The target is a DUF3052 domain-containing protein from Candidatus Planktophila sulfonica, possibly just one domain of it. Every structure and outcome here is a computed prediction, and none comes from an experiment.

Target sequence: MGFAKGELILEIGYGPDCDDALRADIKKIVATDFHEDTTTEVVDAVLLWFRDGDGDLVDELMDASTYLSETGPIWVLTPKVGRDGHVEPSDIQDAGPTCGLSQTSTIAVAKDWTATRLVARKAGKR

The starting design, a 63-residue minibinder: SERERERRRKEELGVIMMRLVLQIMGLLARKQSPAAGEEEKEELVREIRRLKEEFREAKRRRQ

Computed backbone of the complex, before any changes:
């Protein structure tokens, strides 16, 4: 996931189904506690835990974007296939561009969770 | 039909929400600018909070 020490992380959607070992690993790398969605701070990255049934992914991505510095990623954490709340990869692929975001990677990060990296589309004029 | 009206309402709220995101992002960029003075930063914080409240209301209504 490429986190660095001192980065400010906003976590959205934490709950009992989340992977606490993954959260601990990320906190150890950044050496800071996660911000909650009540923060008024600009963050470097967003961790968004999202399951089918949590609402509209496009809405959540728009919301997450209002907390980010210029080019920070949104990592969308979704349950793997076969798990409760599984999110189809095509739904993530479709949601990103609607919000002006591009998907740059997808990785398995925990037993039950996949992480998809979305960043602001920076298609500057060439 | 009621289903058609609901779909149109959700689309309209989505457009409003995306416009608010762009406005907020623009204000955040101004706030982070080295040229922004402390008074300007305070004004930007207040406006960002106001726009985020509008965003949250629209999000709630879109659900």
């Amino acid at each position: 996931m490429g986190f660095a020490k001192g980065e400010l992380i906003l976590e959205i959607g934490y709950g009992p189904d989340c992977d606490d070992a993954l959260r601990a690993d990320i906190k150890k790398i950044v050496a800071t506690d996660f911000h909650e969605d009540t923060t008024t701070e600009v963050v470097d990255a967003v961790l968004l835990w999202f399951r089918d049934g949590d609402g509209d992914l496009v809405d959540e991505l728009m919301d997450a974007s209002t907390y980010l510095s210029e080019t920070g990623p949104i990592w969308v954490l979704t349950p793997k296939v076969g798990r409760d709340g599984h999110v189809e990869p095509s739904d993530i692929q479709d949601a990103g561009p609607t919000c002006g975001l591009s998907q740059t990677s997808t990785i398995a990060v925990a037993k039950d969770w996949t992480a998809t990296r979305l960043v602001a589309r920076k298609a500057g004029k060439r | 039909s009621e289903r058609e009206r609901e779909r149109r309402r959700k689309e309209e709220l989505g457009v409003i929400m995306m416009r608010l995101v762009l406005q907020i992002m623009g204000l955040l960029a101004r706030k982070q600018s080295p040229a922004a003075g402390e008074e300007e930063k305070e004004e930007l914080v207040r406006e960002i909070r106001r726009l985020k409240e509008e965003f949250r209301e629209a999000k709630r209504r879109r659900q």

The binder lays two helices against a helical stretch of the target. From its first helix, Met17, Met18 and Val21 gather around the target's Met62, with Met17 also touching Asp59 and Met18 reaching Cys99, while Ile24 rests on the target's Thr66. From its second helix, Phe55 covers the target's Met62 and Asp63, and Lys52 lies against Thr66 and hydrogen bonds to its backbone. The binder's Lys59 forms salt bridges with the target's Glu60 and Asp63, and its Arg62 does the same with Asp56 and Asp59. Each new design is made from the best one so far, called the reference, and compared with it.

What happens if a charge on the binder's second helix is reversed, with Lys52→Glu? The design ranks far worse. Lysine donated a hydrogen bond to the backbone of the target's Thr66, whereas with glutamate no reliable bound arrangement emerges at all. A carboxylate cannot donate that bond, and it brings negative charge toward an already acidic surface, either of which could account for the loss. The starting design remains the reference.

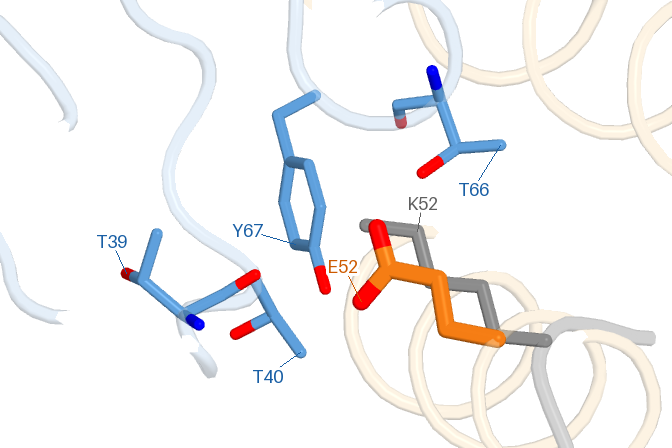
Lys52→Glu near the target's Thr39, Thr40, Thr66 and Tyr67, with the old side chain in gray, the new one in orange and target residues in blue. Here and below, any dashes link polar atoms that lie close in one sampled model; a bond that most other predictions lack is treated as absent in the text.

How does a positive charge fare on the first helix, through Met17→Arg? This substitution is predicted to destabilize the complex severely. Methionine lay against the target's Asp59 and Met62, but the arginine design cannot be placed on the target with confidence. Although a nearby aspartate might seem to invite arginine, the likely problem is that a charged group intrudes on the nonpolar cluster around the target's Met62. Methionine stays.

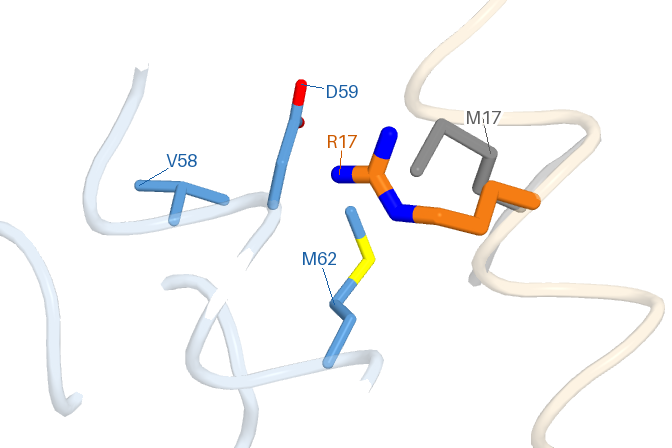
Met17→Arg laid onto the earlier design's pose, with the target's Val58, Asp59 and Met62.

What about a neutral amide on the second helix, Lys52→Gln? The design ranks better. Glutamine keeps the hydrogen bond to the backbone of the target's Thr66 and shifts its packing from that residue to Tyr67, while the binder's Met18 loses touch with the target's Cys99. Lysine and glutamine can both donate a hydrogen bond and glutamate cannot, which suggests that this position needs a donor more than it needs a charge. This design becomes the reference.

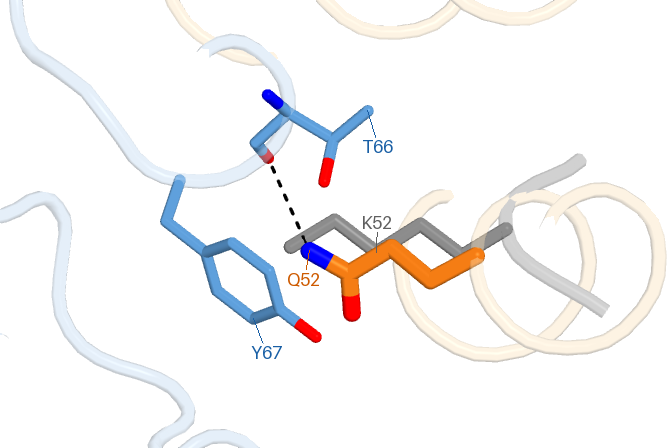
Lys52→Gln beside the target's Thr66 and Tyr67.

Further along the first helix, what does Met25→Arg do? It is predicted to stabilize the complex. Methionine only grazed the target's Ser65, whereas arginine lies against it and hydrogen bonds to the backbone of Ser65, Leu68, Ser69 and Glu70. Here the target's helix gives way to a loop, the kind of place where backbone carbonyls are left without partners. Arginine's guanidinium group can donate to several at once, which probably explains the gain. Arg25 joins Gln52 in the reference.

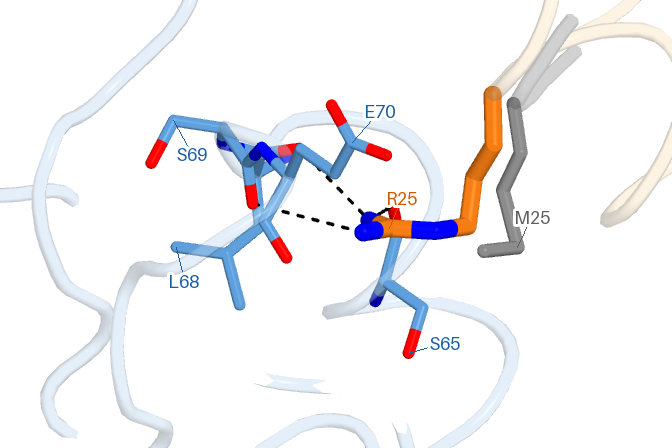
Met25→Arg with the target's Ser65, Leu68, Ser69 and Glu70.

Does it matter if an acid on the second helix becomes a base, as in Glu47→Arg? The ranking is essentially unchanged. Neither side chain makes a lasting contact with the target, and the return of the contact between the binder's Met18 and the target's Cys99 brings no evident benefit. Extra positive charge away from the interface seems to count for little, so the reference keeps Glu47.

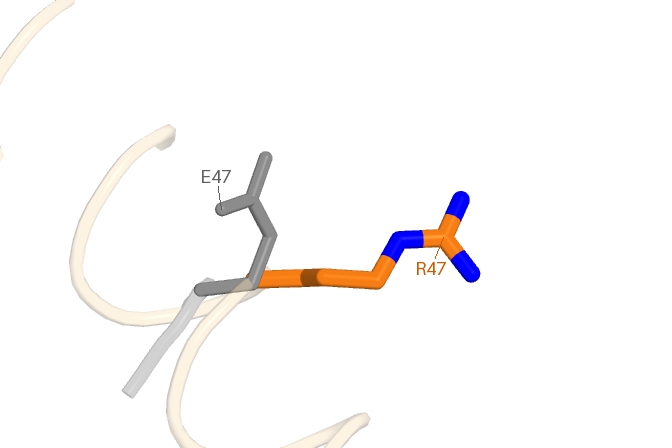
Glu47→Arg, with no target residue near enough to be drawn.

And what of Gly26→Pro, within the first helix? This design ranks better. Neither glycine nor proline has a steady contact with the target. The binder's Met18 regains the target's Cys99, but that also happened with Glu47→Arg to no advantage, so the contacts do not explain the result. Proline restricts the backbone and often bends a helix, and it might help to position the neighboring Arg25, though that is conjecture. Pro26 is carried forward with Arg25 and Gln52.

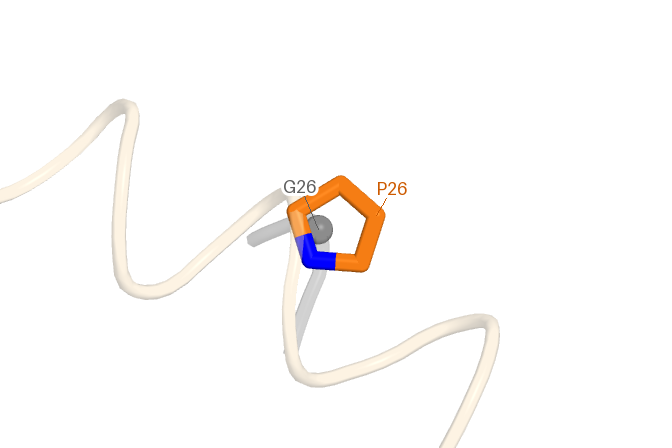
Gly26→Pro, with no target residue close enough to appear.

What follows from Lys59→His on the binder's second helix? The ranking falls sharply. Lysine formed salt bridges with the target's Glu60 and Asp63. With histidine the binder adopts a different pose, in which the new side chain hydrogen bonds to the target's Asp56 and lies against Asp56 and Val58. Histidine is shorter and mostly uncharged at neutral pH, so it presumably cannot hold the two acids as lysine does. The reference retains its lysine.

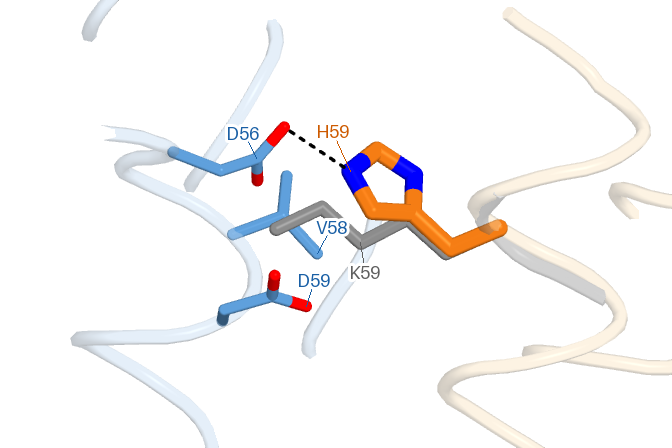
Lys59→His, with the old binder laid onto the new pose and the target's Asp56, Val58 and Asp59 drawn.

Suppose an aromatic ring on the same helix is exchanged for a charge: how does Phe55→Lys perform? It is predicted to destabilize the complex greatly. Phenylalanine covered the target's Met62, Asp63 and Thr66. Lysine forms a salt bridge with Asp63 and still touches Thr66, but gives up Met62.

Elsewhere, the binder's Val21 and Arg25 pick up contacts with the target's Thr66, and its Leu28 with Thr40. However, Arg25 loses its bonds to the backbone of Ser69 and Glu70, and Met18 slips off the target's Cys99. A new salt bridge apparently cannot repay the loss of a broad nonpolar face at the center of the interface, and Phe55 stays.

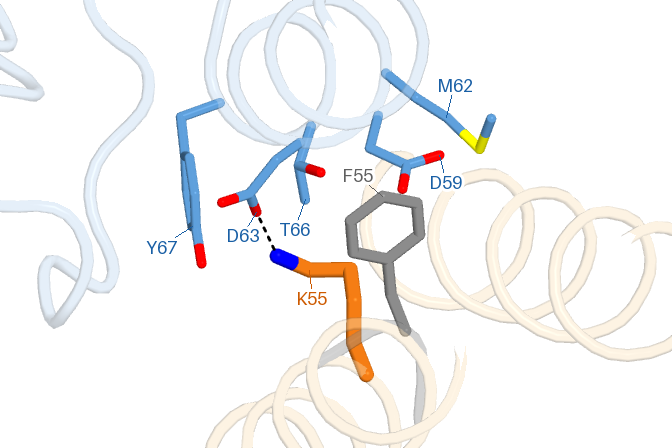
Phe55→Lys among the target's Asp59, Met62, Asp63, Thr66 and Tyr67.

What is the effect of removing a single carbon, with Ile24→Val? The design ranks about level with the reference. Valine rests on the target's Thr66 just as isoleucine did. Around it, the binder's Val45 reaches the target's Thr40 and its Arg56 bonds to the backbone of Asp37, while three contacts lapse: binder Met18 with Cys99, binder Arg25 with the Glu70 backbone, and binder Phe55 with Thr66. Either branched nonpolar side chain seems adequate here, and Ile24 is left in place.

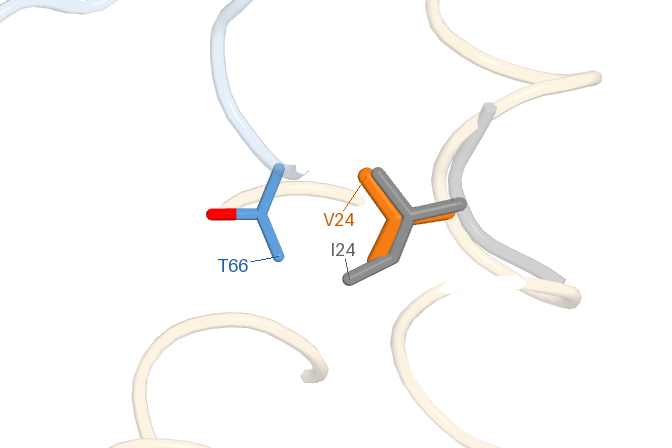
Ile24→Val next to the target's Thr66.

What if the binder's second helix trades a charge for a nonpolar group, Arg56→Leu? No appreciable change in stability is predicted. Arginine hydrogen bonded to the target's Tyr67, whereas leucine only brushes Thr38, Asp63 and Tyr67. That bond appears to contribute little, perhaps because water can satisfy such groups about as well. The reference is unchanged.

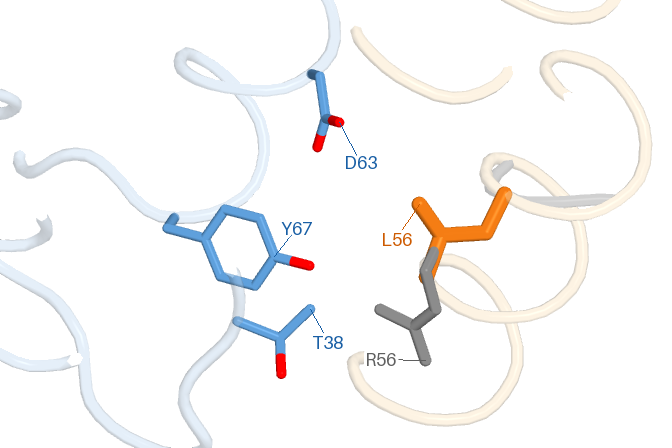
Arg56→Leu near the target's Thr38, Asp63 and Tyr67.

And if that side chain is cut back to a methyl group, with Arg56→Ala? Again the ranking holds steady. The bond to the target's Tyr67 disappears, and alanine makes no persistent contact in its place. This strengthens the inference that the position bears little load, since leucine's bulk proves no more necessary than arginine's charge. Arg56 remains in the reference.

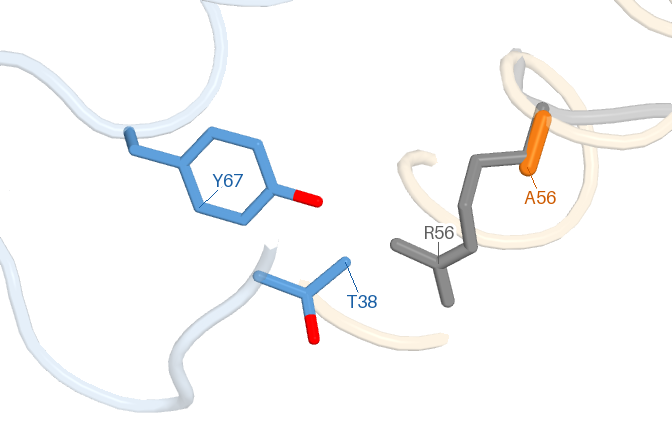
Arg56→Ala with the target's Thr38 and Tyr67.

What happens when Gln52→Lys restores the original residue in the present reference? The two designs rank about the same. Lysine keeps the hydrogen bond to the backbone of the target's Thr66 and moves its packing from Tyr67 back to Thr66, and the binder's Arg56 loses its bond to Tyr67. Glutamine's earlier advantage therefore does not show once Arg25 and Pro26 are present. The consistent reading is that either donor serves, and Gln52 is kept.

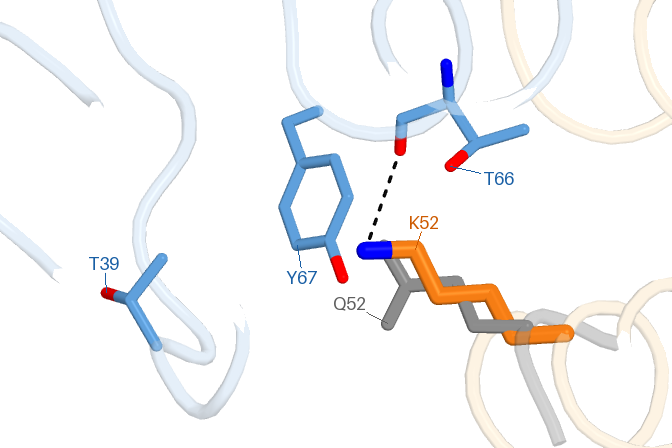
Gln52→Lys beside the target's Thr39, Thr66 and Tyr67.

How does a neutral polar residue do at the binder's position 56, through Arg56→Gln? It is predicted neither to stabilize nor to destabilize the complex appreciably. Glutamine hydrogen bonds to the target's Asp63 in place of arginine's bond to Tyr67. With charged, polar, nonpolar and small side chains all ranking alike, this looks like a permissive position, and the reference stands.

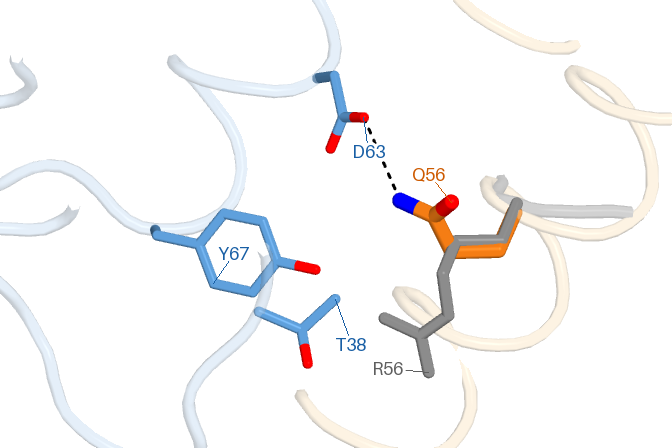
Arg56→Gln near the target's Thr38, Asp63 and Tyr67.

What comes of a little more bulk on the first helix, with Ala29→Val? The ranking hardly moves. Alanine scarcely reached the target's Glu70, and valine now sits against it. The binder also gains contacts from Lys31 to the target's Val42 and from Val45 to Thr40, and a hydrogen bond from Arg49 to the backbone of Thr38. These additions all involve target loops at the rim of the site, where they may be too exposed to add much. Valine is not adopted.

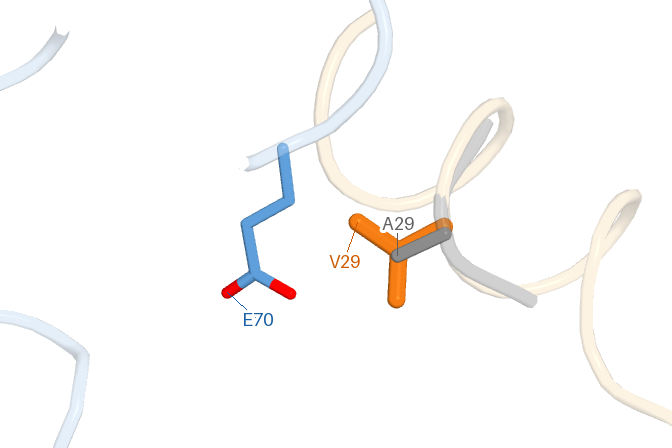
Ala29→Val beside the target's Glu70.

What about enlarging its neighbor, with Leu28→Tyr? This design ranks much worse. Leucine nestled against the target's Val42, Thr66 and Tyr67. Tyrosine keeps Val42 and Tyr67, leaves Thr66, spreads onto Leu68 and Ser69, and hydrogen bonds to the backbone of Val43. Meanwhile the binder's Arg25 loses its bonds to the backbone of the target's Ser65, Leu68 and Ser69. The larger ring probably crowds the arginine out of its site, costing more than the new contacts return, so Leu28 stays.

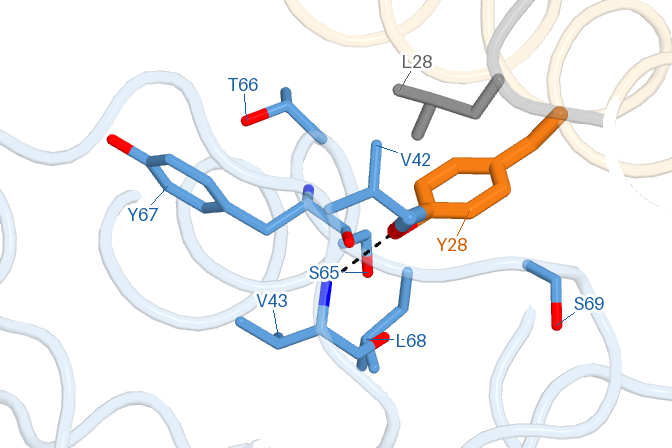
Leu28→Tyr among the target's Val42, Val43, Ser65, Thr66, Tyr67, Leu68 and Ser69.

How does Met17→Arg behave now that the reference carries Arg25, Pro26 and Gln52? Once more, a large destabilization is predicted. Methionine's packing against the target's Asp59 and Met62 gives way to a complex with no dependable pose. The same result in two backgrounds suggests that the trouble lies with arginine at this spot, and that gains elsewhere cannot offset it. The reference keeps Met17.

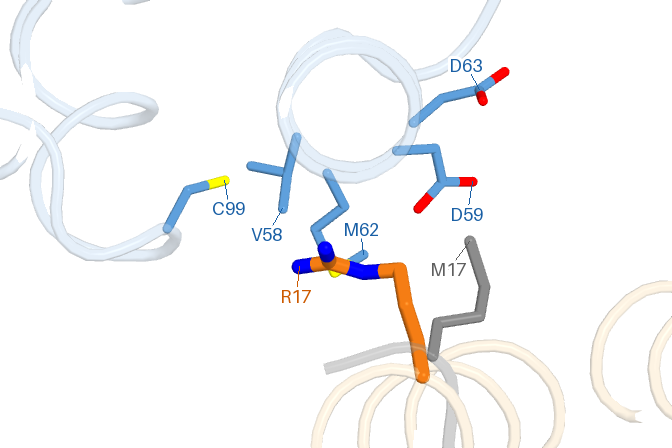
Met17→Arg laid onto the earlier design's pose, with the target's Val58, Asp59, Met62, Asp63 and Cys99.

The best design overall combines Met25→Arg, Gly26→Pro and Lys52→Gln. It ranks far better than the start, and its interface is predicted with confidence.

Its sequence: SERERERRRKEELGVIMMRLVLQIRPLLARKQSPAAGEEEKEELVREIRRLQEEFREAKRRRQ

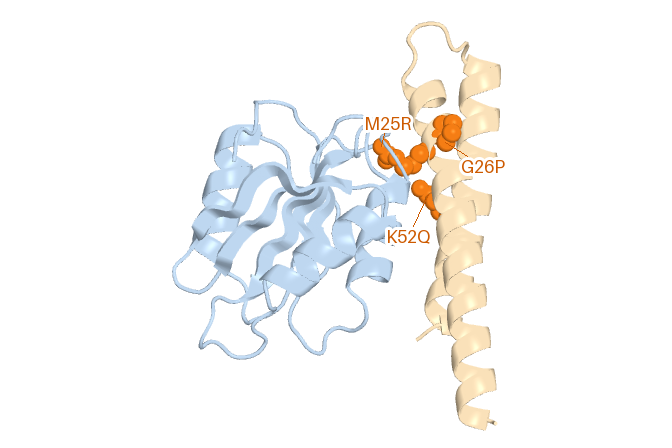
The whole final complex, with the target in pale blue, the binder in pale orange and the side chains that differ from the start as orange spheres.

The predictions favor a binder that covers the target's Met62 and Thr66 with nonpolar side chains, supplied here by Met17, Met18, Val21, Phe55 and isoleucine or valine at position 24. The binder's Leu28 extends that surface toward the target's Val42 and Tyr67. Beside it, they favor hydrogen bond donors for the target's backbone: arginine at binder position 25 for the turn from Ser65 to Glu70, and glutamine or lysine at position 52 for Thr66. Long basic side chains, the binder's Lys59 and Arg62, meet the target's acidic patch, although only the lysine is tested by substitution. Proline at binder position 26 is also favored, for reasons the contacts leave open.

Binder positions 29, 47 and 56 tolerate the substitutions tried without gaining from them. The predictions argue against a positive charge at binder position 17 or 55, an acid at 52, histidine in place of the lysine at 59, and a large ring at 28 that disturbs Arg25.